Engineer: What is the target?

Analyst: A DNA-binding protein from Bifidobacteriaceae, or possibly one domain of it.

Engineer: And the site?

Analyst: Mostly loops and strands, with a little helix at the edges. Structures and binding effects here are all computed, so treat them as plausible estimates rather than measurements.

Engineer: The target sequence is MSTSALTPRIPYKRLWSLKEVCDQLSMDKRAVMKLVDAGILHMPHGRLPGSKVYITNTSIEKYVGE

Our starting minibinder, 82 residues long, is SNLERRRIRLRNRLGDLVVEIVNLLAPRLSSEESDSLAYRSMMAVFDLVENGAPSPRRRLLRAMRRARREILRERAARRAAQ

In silico complex, binder last:
């Protein structure tokens, strides 16, 4: 009984889309991109014009205090 | 302009594939190893798109397999040195 009330194990998601980060942190896209531009949230590569934004789980966990 | 749009679309398609594979392999790799694989794989995407490589999906998958092998060799080397 009590084990079913425990938080499920965190998924092994290493890379998050911009939308997923926005949804997870309850932030709009502009706010998330400010954190990326400040070097607080990290992409696996540099920003490229027109390219999708993906953010490493490692940087998200550091930002939220994990 | 049409060529640039095609390059951007190809880069995004290959980038999506990298993300899917990195997340799929995550249970087998540490966070540091996963970040390294993501970086090496995205650099391969950039190179393939910039150079106009033929069969870019096949070449990307080959590059990712190579990168994973390198990461595991580095893991083995670290463990041997401890």
């Amino acid at each position: 009984m009590s084990t079913s009330a425990l938080t499920p194990r965190i998924p092994y998601k290493r890379l998050w889309s911009l939308k997923e980060v926005c949804d997870q942190l309850s932030m709009d896209k502009r706010a998330v991109m400010k954190l990326v531009d400040a070097g607080i949230l990290h992409m696996p590569h540099g920003r490229l014009p027109g390219s999708k934004v993906y953010i490493t789980n490692t940087s998200i966990e550091k930002y939220v205090g994990e | 302009s049409n060529l640039e749009r095609r390059r951007i679309r190809l880069r995004n398609r290959l980038g999506d594939l990298v993300v899917e594979i990195v997340n799929l392999l995550a249970p087998r790799l540490s966070s540091e190893e996963s970040d390294s694989l993501a970086y090496r794989s995205m650099m391969a995407v950039f190179d393939l798109v910039e150079n106009g490589a033929p069969s870019p999906r096949r070449r990307l998958l080959r590059a990712m397999r190579r990168a994973r092998r390198e990461i595991l060799r580095e893991r083995a080397a670290r463990r041997a040195a401890q």

How do they meet?

Analyst: The binder's first helix runs along target residues Y12 to L15 and G50 to Y54. Its second helix reaches target R14, L15, P44, H45, L48 and T58. Each mutant is built on, and compared with, the best design so far, the incumbent.

Engineer: Take V19->R + V22->I + A26->L, in the first helix. V19 rests on target L15 and Y54, V22 on R14 and L15, and A26 on Y12 and R14.

Analyst: Predicted affinity increases, and this becomes the incumbent. R19 keeps valine's partners, reaches target W16 and S17, and forms a salt bridge with E20. I22 and L26 keep the same neighbours. Arginine's long stem and charged tip probably suit this spot, though the three changes share the credit.

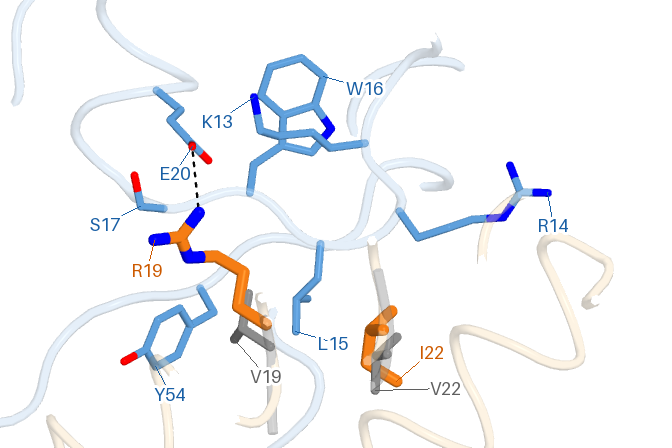
V19->R and V22->I near target R14, L15, E20 and Y54, with old side chains gray, new ones orange and target residues blue. In every panel, a dashed line is a polar contact in that particular model; the text counts only contacts that most of the models share.

Engineer: What about S34->Q, in the second helix? The serine lies against target R14 and hydrogen-bonds to it.

Analyst: Predicted binding is sharply reduced, and the binder has no reliable placement. Glutamine can also hydrogen-bond, but it may be too long for the space beside R14.

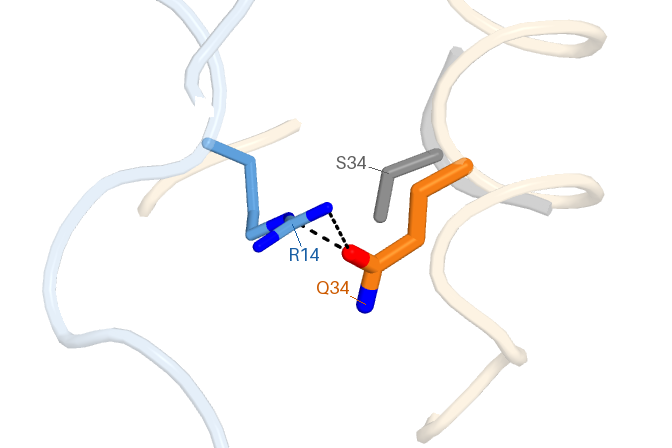
S34->Q beside target R14.

Engineer: Consider R11->K + M42->I + F46->Y. R11 touches target L48 and hydrogen-bonds to S51, M42 meets P44, and F46 leans on H45 and L48.

Analyst: Together they are predicted to be very harmful, leaving the complex uncertain. Lysine has fewer hydrogen-bond donors than arginine, isoleucine branches near the backbone, and tyrosine adds a hydroxyl. Any of these could matter.

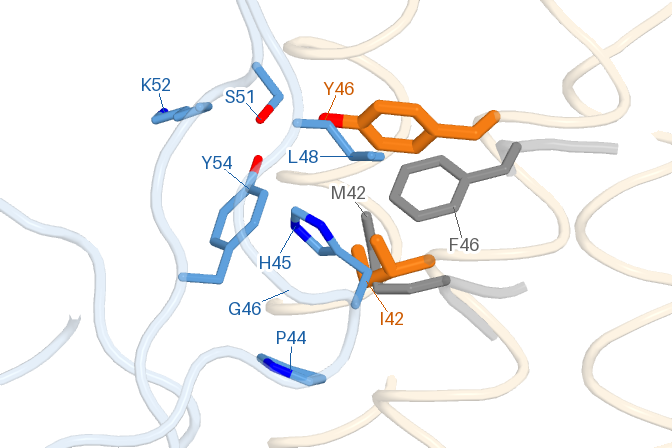
F46->Y and M42->I near target P44, H45 and L48.

Engineer: And F46->D, replacing that ring against target H45 and L48?

Analyst: It is predicted to be beneficial, so D46 is carried forward. The aspartate gives up L48 but hydrogen-bonds to H45, while binder R11 gains a bond to the backbone of target G46. A short polar partner seems to suit this histidine loop better than a bulky ring.

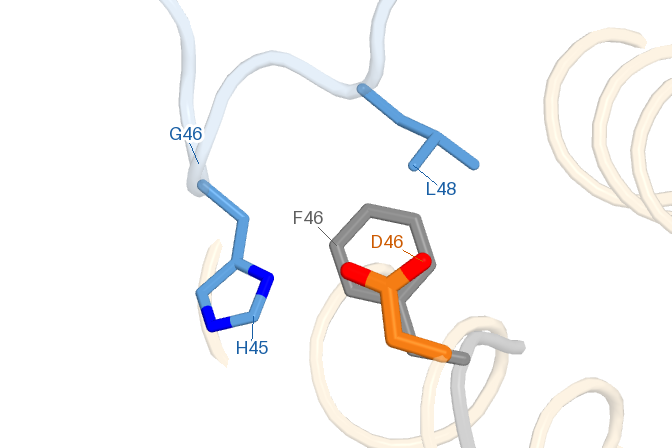
F46->D near target H45, G46 and L48.

Engineer: Suppose S34->A, removing the hydroxyl that bonds to target R14.

Analyst: That is predicted to be neutral, and the incumbent keeps serine. Alanine still touches R14. Binder S31 loses its bond to that arginine, while the backbone of binder S30 gains one. Given the glutamine result, small size appears to matter more at 34 than the hydroxyl.

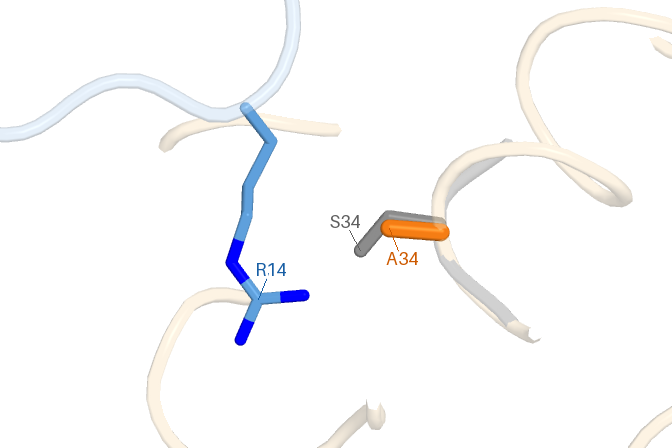
S34->A beside target R14.

Engineer: How about D16->G + N23->M + L26->E? D16 salt-bridges to target K52 and hydrogen-bonds to Y54. N23 touches K13 and bonds to the backbone of R14 and L15. L26 covers Y12, K13 and R14.

Analyst: Predicted affinity decreases steeply, with no dependable docking. Two sets of polar side-chain bonds and a nonpolar contact are given up at once, so I cannot assign the loss to one change.

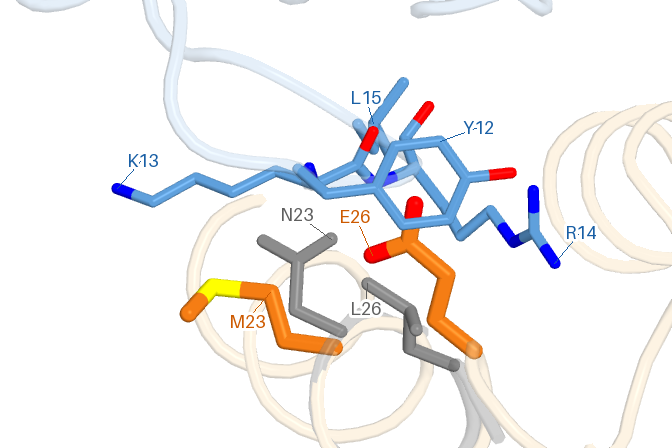
L26->E and N23->M, overlaid on the earlier pose, near target Y12 to L15.

Engineer: Then I22->F + D35->E + D46->E. I22 sits on target R14 and L15, D35 touches T56 and bonds to T58, and D46 bonds to H45.

Analyst: The combination is predicted to be strongly deleterious. F22 keeps the same partners, E35 bonds to target H42 and T56 instead of T58, and E46 only grazes H45 and G46. Binder N23 also loses its bond to the R14 backbone. Larger side chains may upset the spacing even with charges preserved, though none is tested alone.

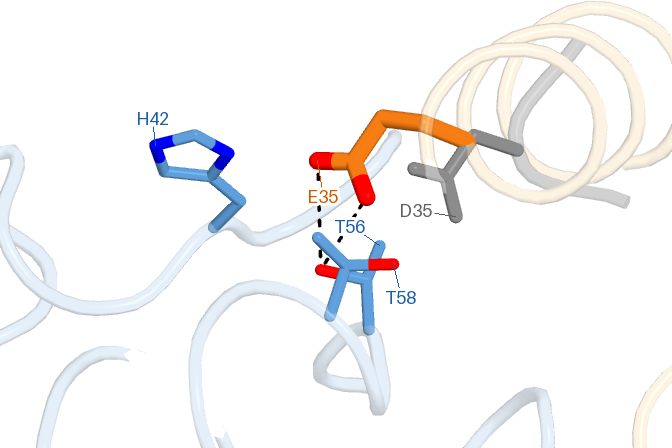
D35->E near target H42, T56 and T58.

Engineer: What does D16->L do? The aspartate pairs with target K52 and bonds to Y54.

Analyst: It is predicted to be very harmful. Leucine merely brushes Y54, and binder R19 slips off target W16 and S17. Leucine is similar in size but supplies neither the salt bridge nor a side-chain hydrogen bond, which likely explains the loss.

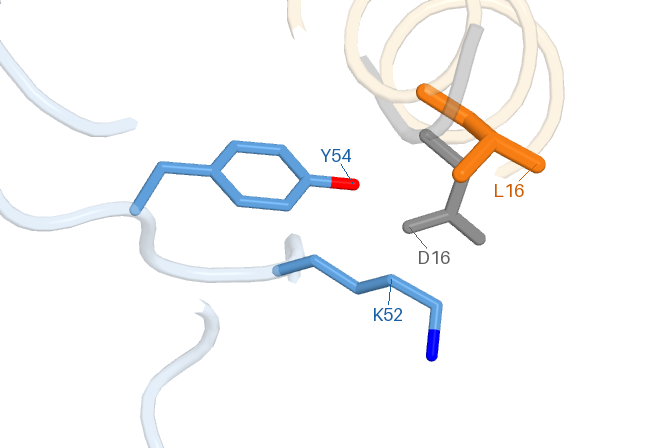
D16->L near target K52 and Y54.

Engineer: And N23->G, where the asparagine touches target K13 and bonds to the R14 and L15 backbone?

Analyst: Predicted binding is greatly reduced. Glycine makes no lasting contact, binder I22 loses target L15, and binder L26 loses K13 and its backbone bond to R14. Asparagine's amide can both donate and accept hydrogen bonds, so it probably pins this stretch of target in place for its neighbours.

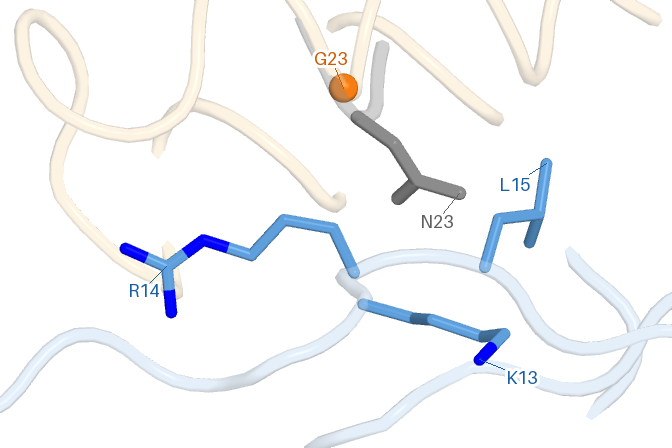
N23->G near target K13, R14 and L15.

Engineer: Take I8->M + R19->L + N23->Y. I8 rests on target G50, R19 spans L15 to S17 and Y54 while pairing with E20, and N23 holds the R14 and L15 backbone.

Analyst: Predicted affinity decreases markedly, and no convincing complex emerges. Losing R19's charge and N23's amide is a plausible cause, but their effects cannot be separated from the change at 8.

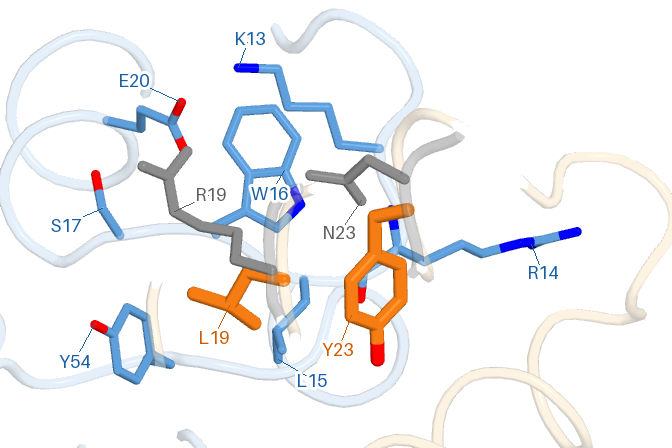
R19->L and N23->Y, overlaid on the earlier pose, near target R14, L15, E20 and Y54.

Engineer: What about reversing a charge with D35->R? The aspartate meets target T56 and bonds to T58.

Analyst: That is predicted to be highly deleterious. Arginine hardly reaches either threonine, and a new bond from binder Y39 to the backbone of target M43 does not compensate. The spot seems to prefer a short hydrogen-bond acceptor to a long donor.

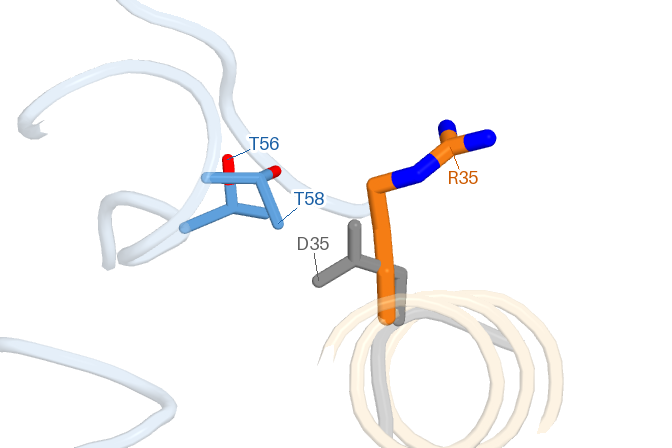
D35->R near target T56 and T58.

Engineer: Consider R11->Y + D16->Y + M43->H. R11 bonds to the target G46 backbone and touches L48 and S51, D16 holds K52 and Y54, and binder M43 lies on H45.

Analyst: Predicted binding is much reduced, and the binder's position becomes uncertain. Losing D16's charge could be enough, judging by leucine there, so this says little about the other two changes.

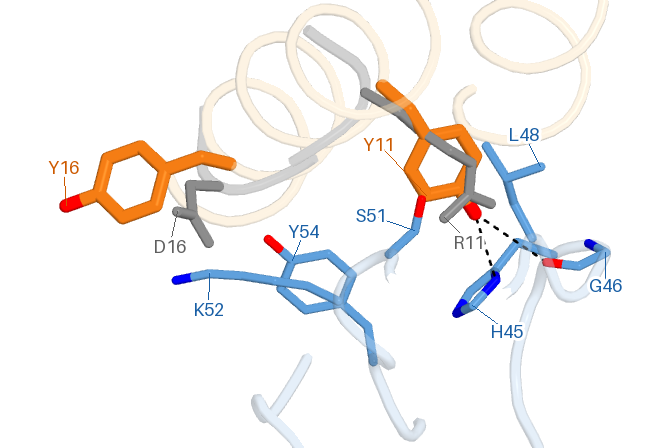
R11->Y and D16->Y near target G46, L48, K52 and Y54.

Engineer: How does I8->Y + R11->K + D16->E fare? I8 touches target G50, R11 meets G46, L48 and S51, and D16 engages K52 and Y54.

Analyst: It is predicted to be very harmful, again without a trustworthy arrangement. Both charges survive, so exact reach may matter, or tyrosine may crowd the G50 loop. The grouped changes leave that open.

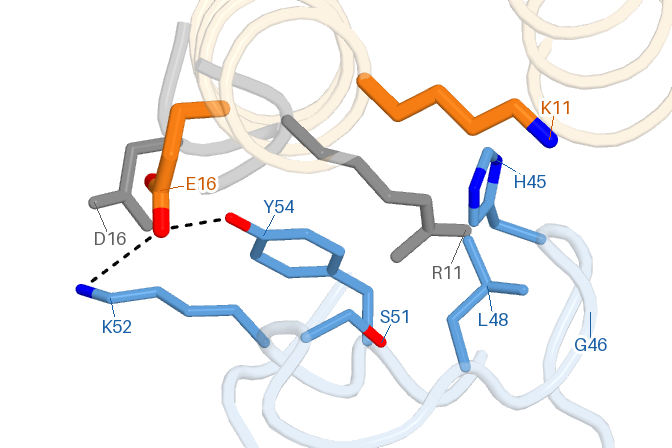
R11->K and D16->E near target G46, S51, K52 and Y54.

Engineer: And R19->D? The arginine lies across target L15, W16, S17 and Y54 and pairs with E20, but sits near positively charged K13.

Analyst: Predicted affinity decreases substantially. Aspartate retains only the Y54 packing and puts a negative charge near E20. The salt bridge and broad contact evidently outweigh any repulsion from K13.

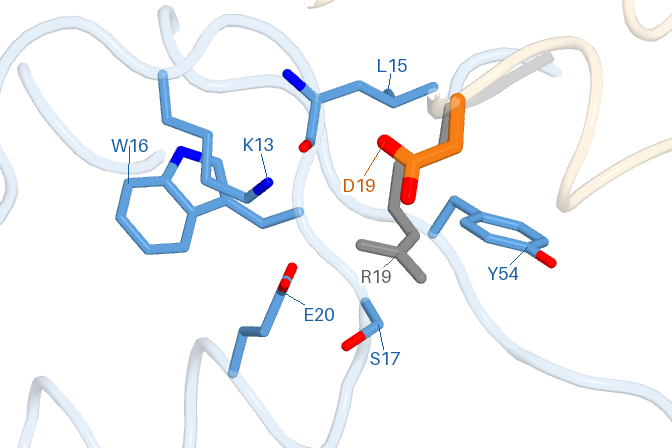
R19->D near target K13, L15, E20 and Y54.

Engineer: Suppose N23->T, another polar residue where asparagine bonds to the target R14 and L15 backbone.

Analyst: This is predicted to be strongly deleterious, and the model cannot place the binder reliably. Threonine is shorter and branched, and presumably cannot reproduce the amide's bonds. Polarity alone seems insufficient.

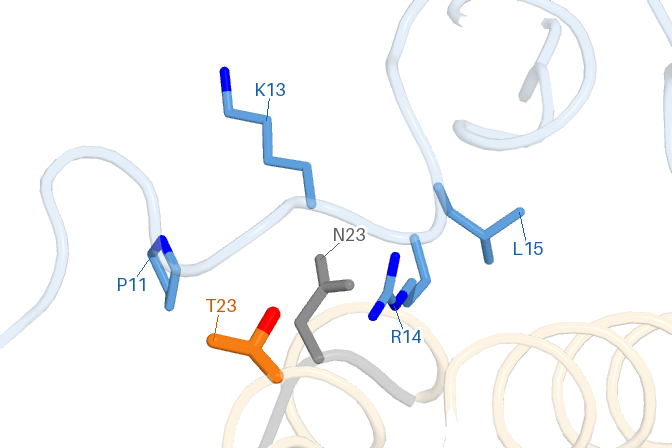
N23->T near target K13, R14 and L15.

Engineer: What about M43->G, in the binder's second helix? The methionine rests on target H45.

Analyst: It is predicted to be helpful, and joins the incumbent. Glycine has no steady contact itself, but binder V45 now touches H45, binder Y39 meets target M43, and binder N12 bonds to the G50 backbone. Removing bulk may let the helix settle against the loop, although that explanation is indirect.

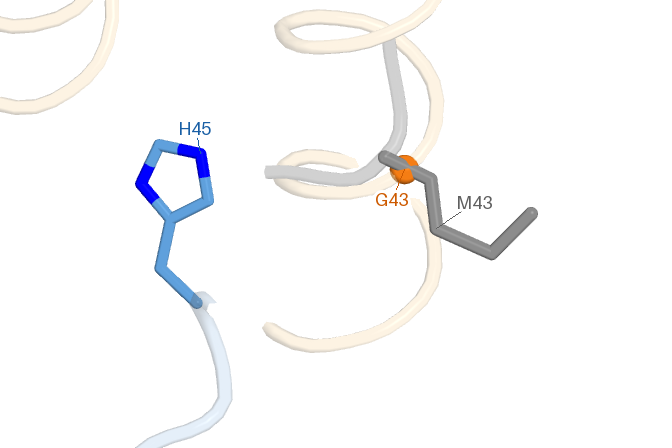
M43->G beside target H45.

Engineer: And G15->P, in the first helix? That glycine only skims target Y54.

Analyst: Predicted binding is severely reduced, with no well-defined complex. Proline lacks the backbone NH that a helix needs and adds bulk near Y54. Either could disturb the neighbouring binder D16.

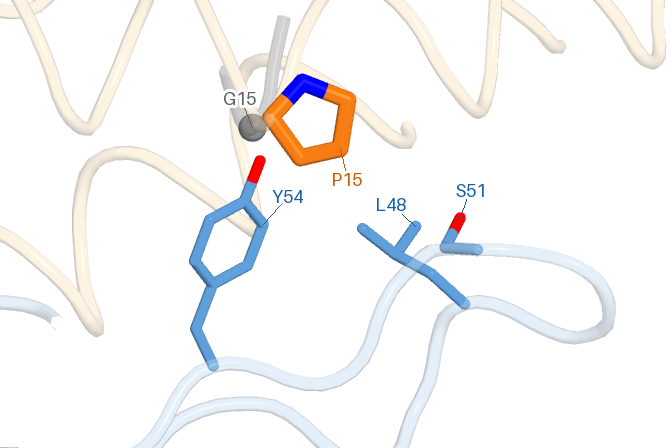
G15->P near target L48, S51 and Y54.

Engineer: How about G15->F, at the same light contact with target Y54?

Analyst: Predicted affinity decreases greatly. The binder shifts, phenylalanine finds no stable partner, and binder R11 loses its hold on target H45 and G46. With proline, this suggests that glycine's small size lets the helix approach closely.

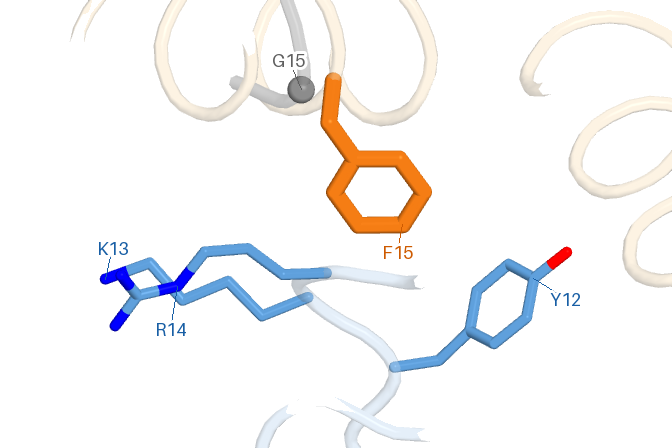
G15->F, with the old binder overlaid on the new pose, and target Y12, K13 and R14 drawn.

Engineer: Which design comes out best overall?

Analyst: The one carrying V19->R + V22->I + A26->L + M43->G + F46->D. Its predicted binding is greatly improved over the start, and its interface is modelled with confidence.

Its sequence is SNLERRRIRLRNRLGDLVREIINLLLPRLSSEESDSLAYRSMGAVDDLVENGAPSPRRRLLRAMRRARREILRERAARRAAQ

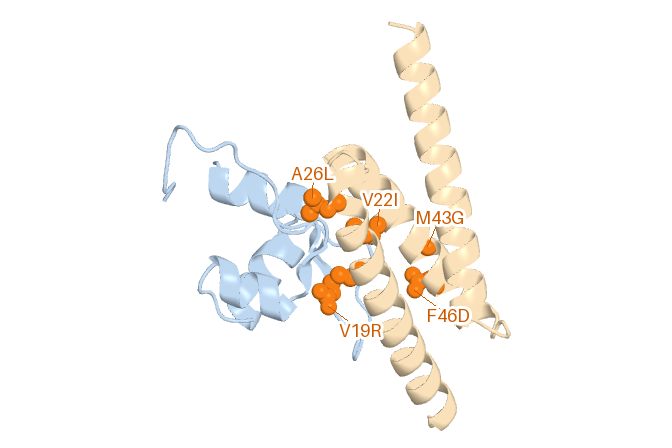
The final complex, with the target pale blue, the binder pale orange and side chains that differ from the start as orange spheres.

Engineer: So what does this target want from a binder?

Analyst: The predictions favor precisely placed polar groups. On the first helix, that means D16 for target K52 and Y54, R19 for E20 and the nearby strand, and N23 for the R14 and L15 backbone. On the second, it means short acids: D35 for target T58 and D46 for H45.

They also favor keeping binder R11 against the target's H45 to S51 loop, and nonpolar I22 and L26 around target R14, though these are never changed alone. Small residues suit the other spots: glycine at binder positions 15 and 43, and serine or alanine at 34.

They argue against bulk at 15 or 34, proline at 15, reversed charges at 19 or 35, and giving up the aspartate at 16 or the asparagine at 23.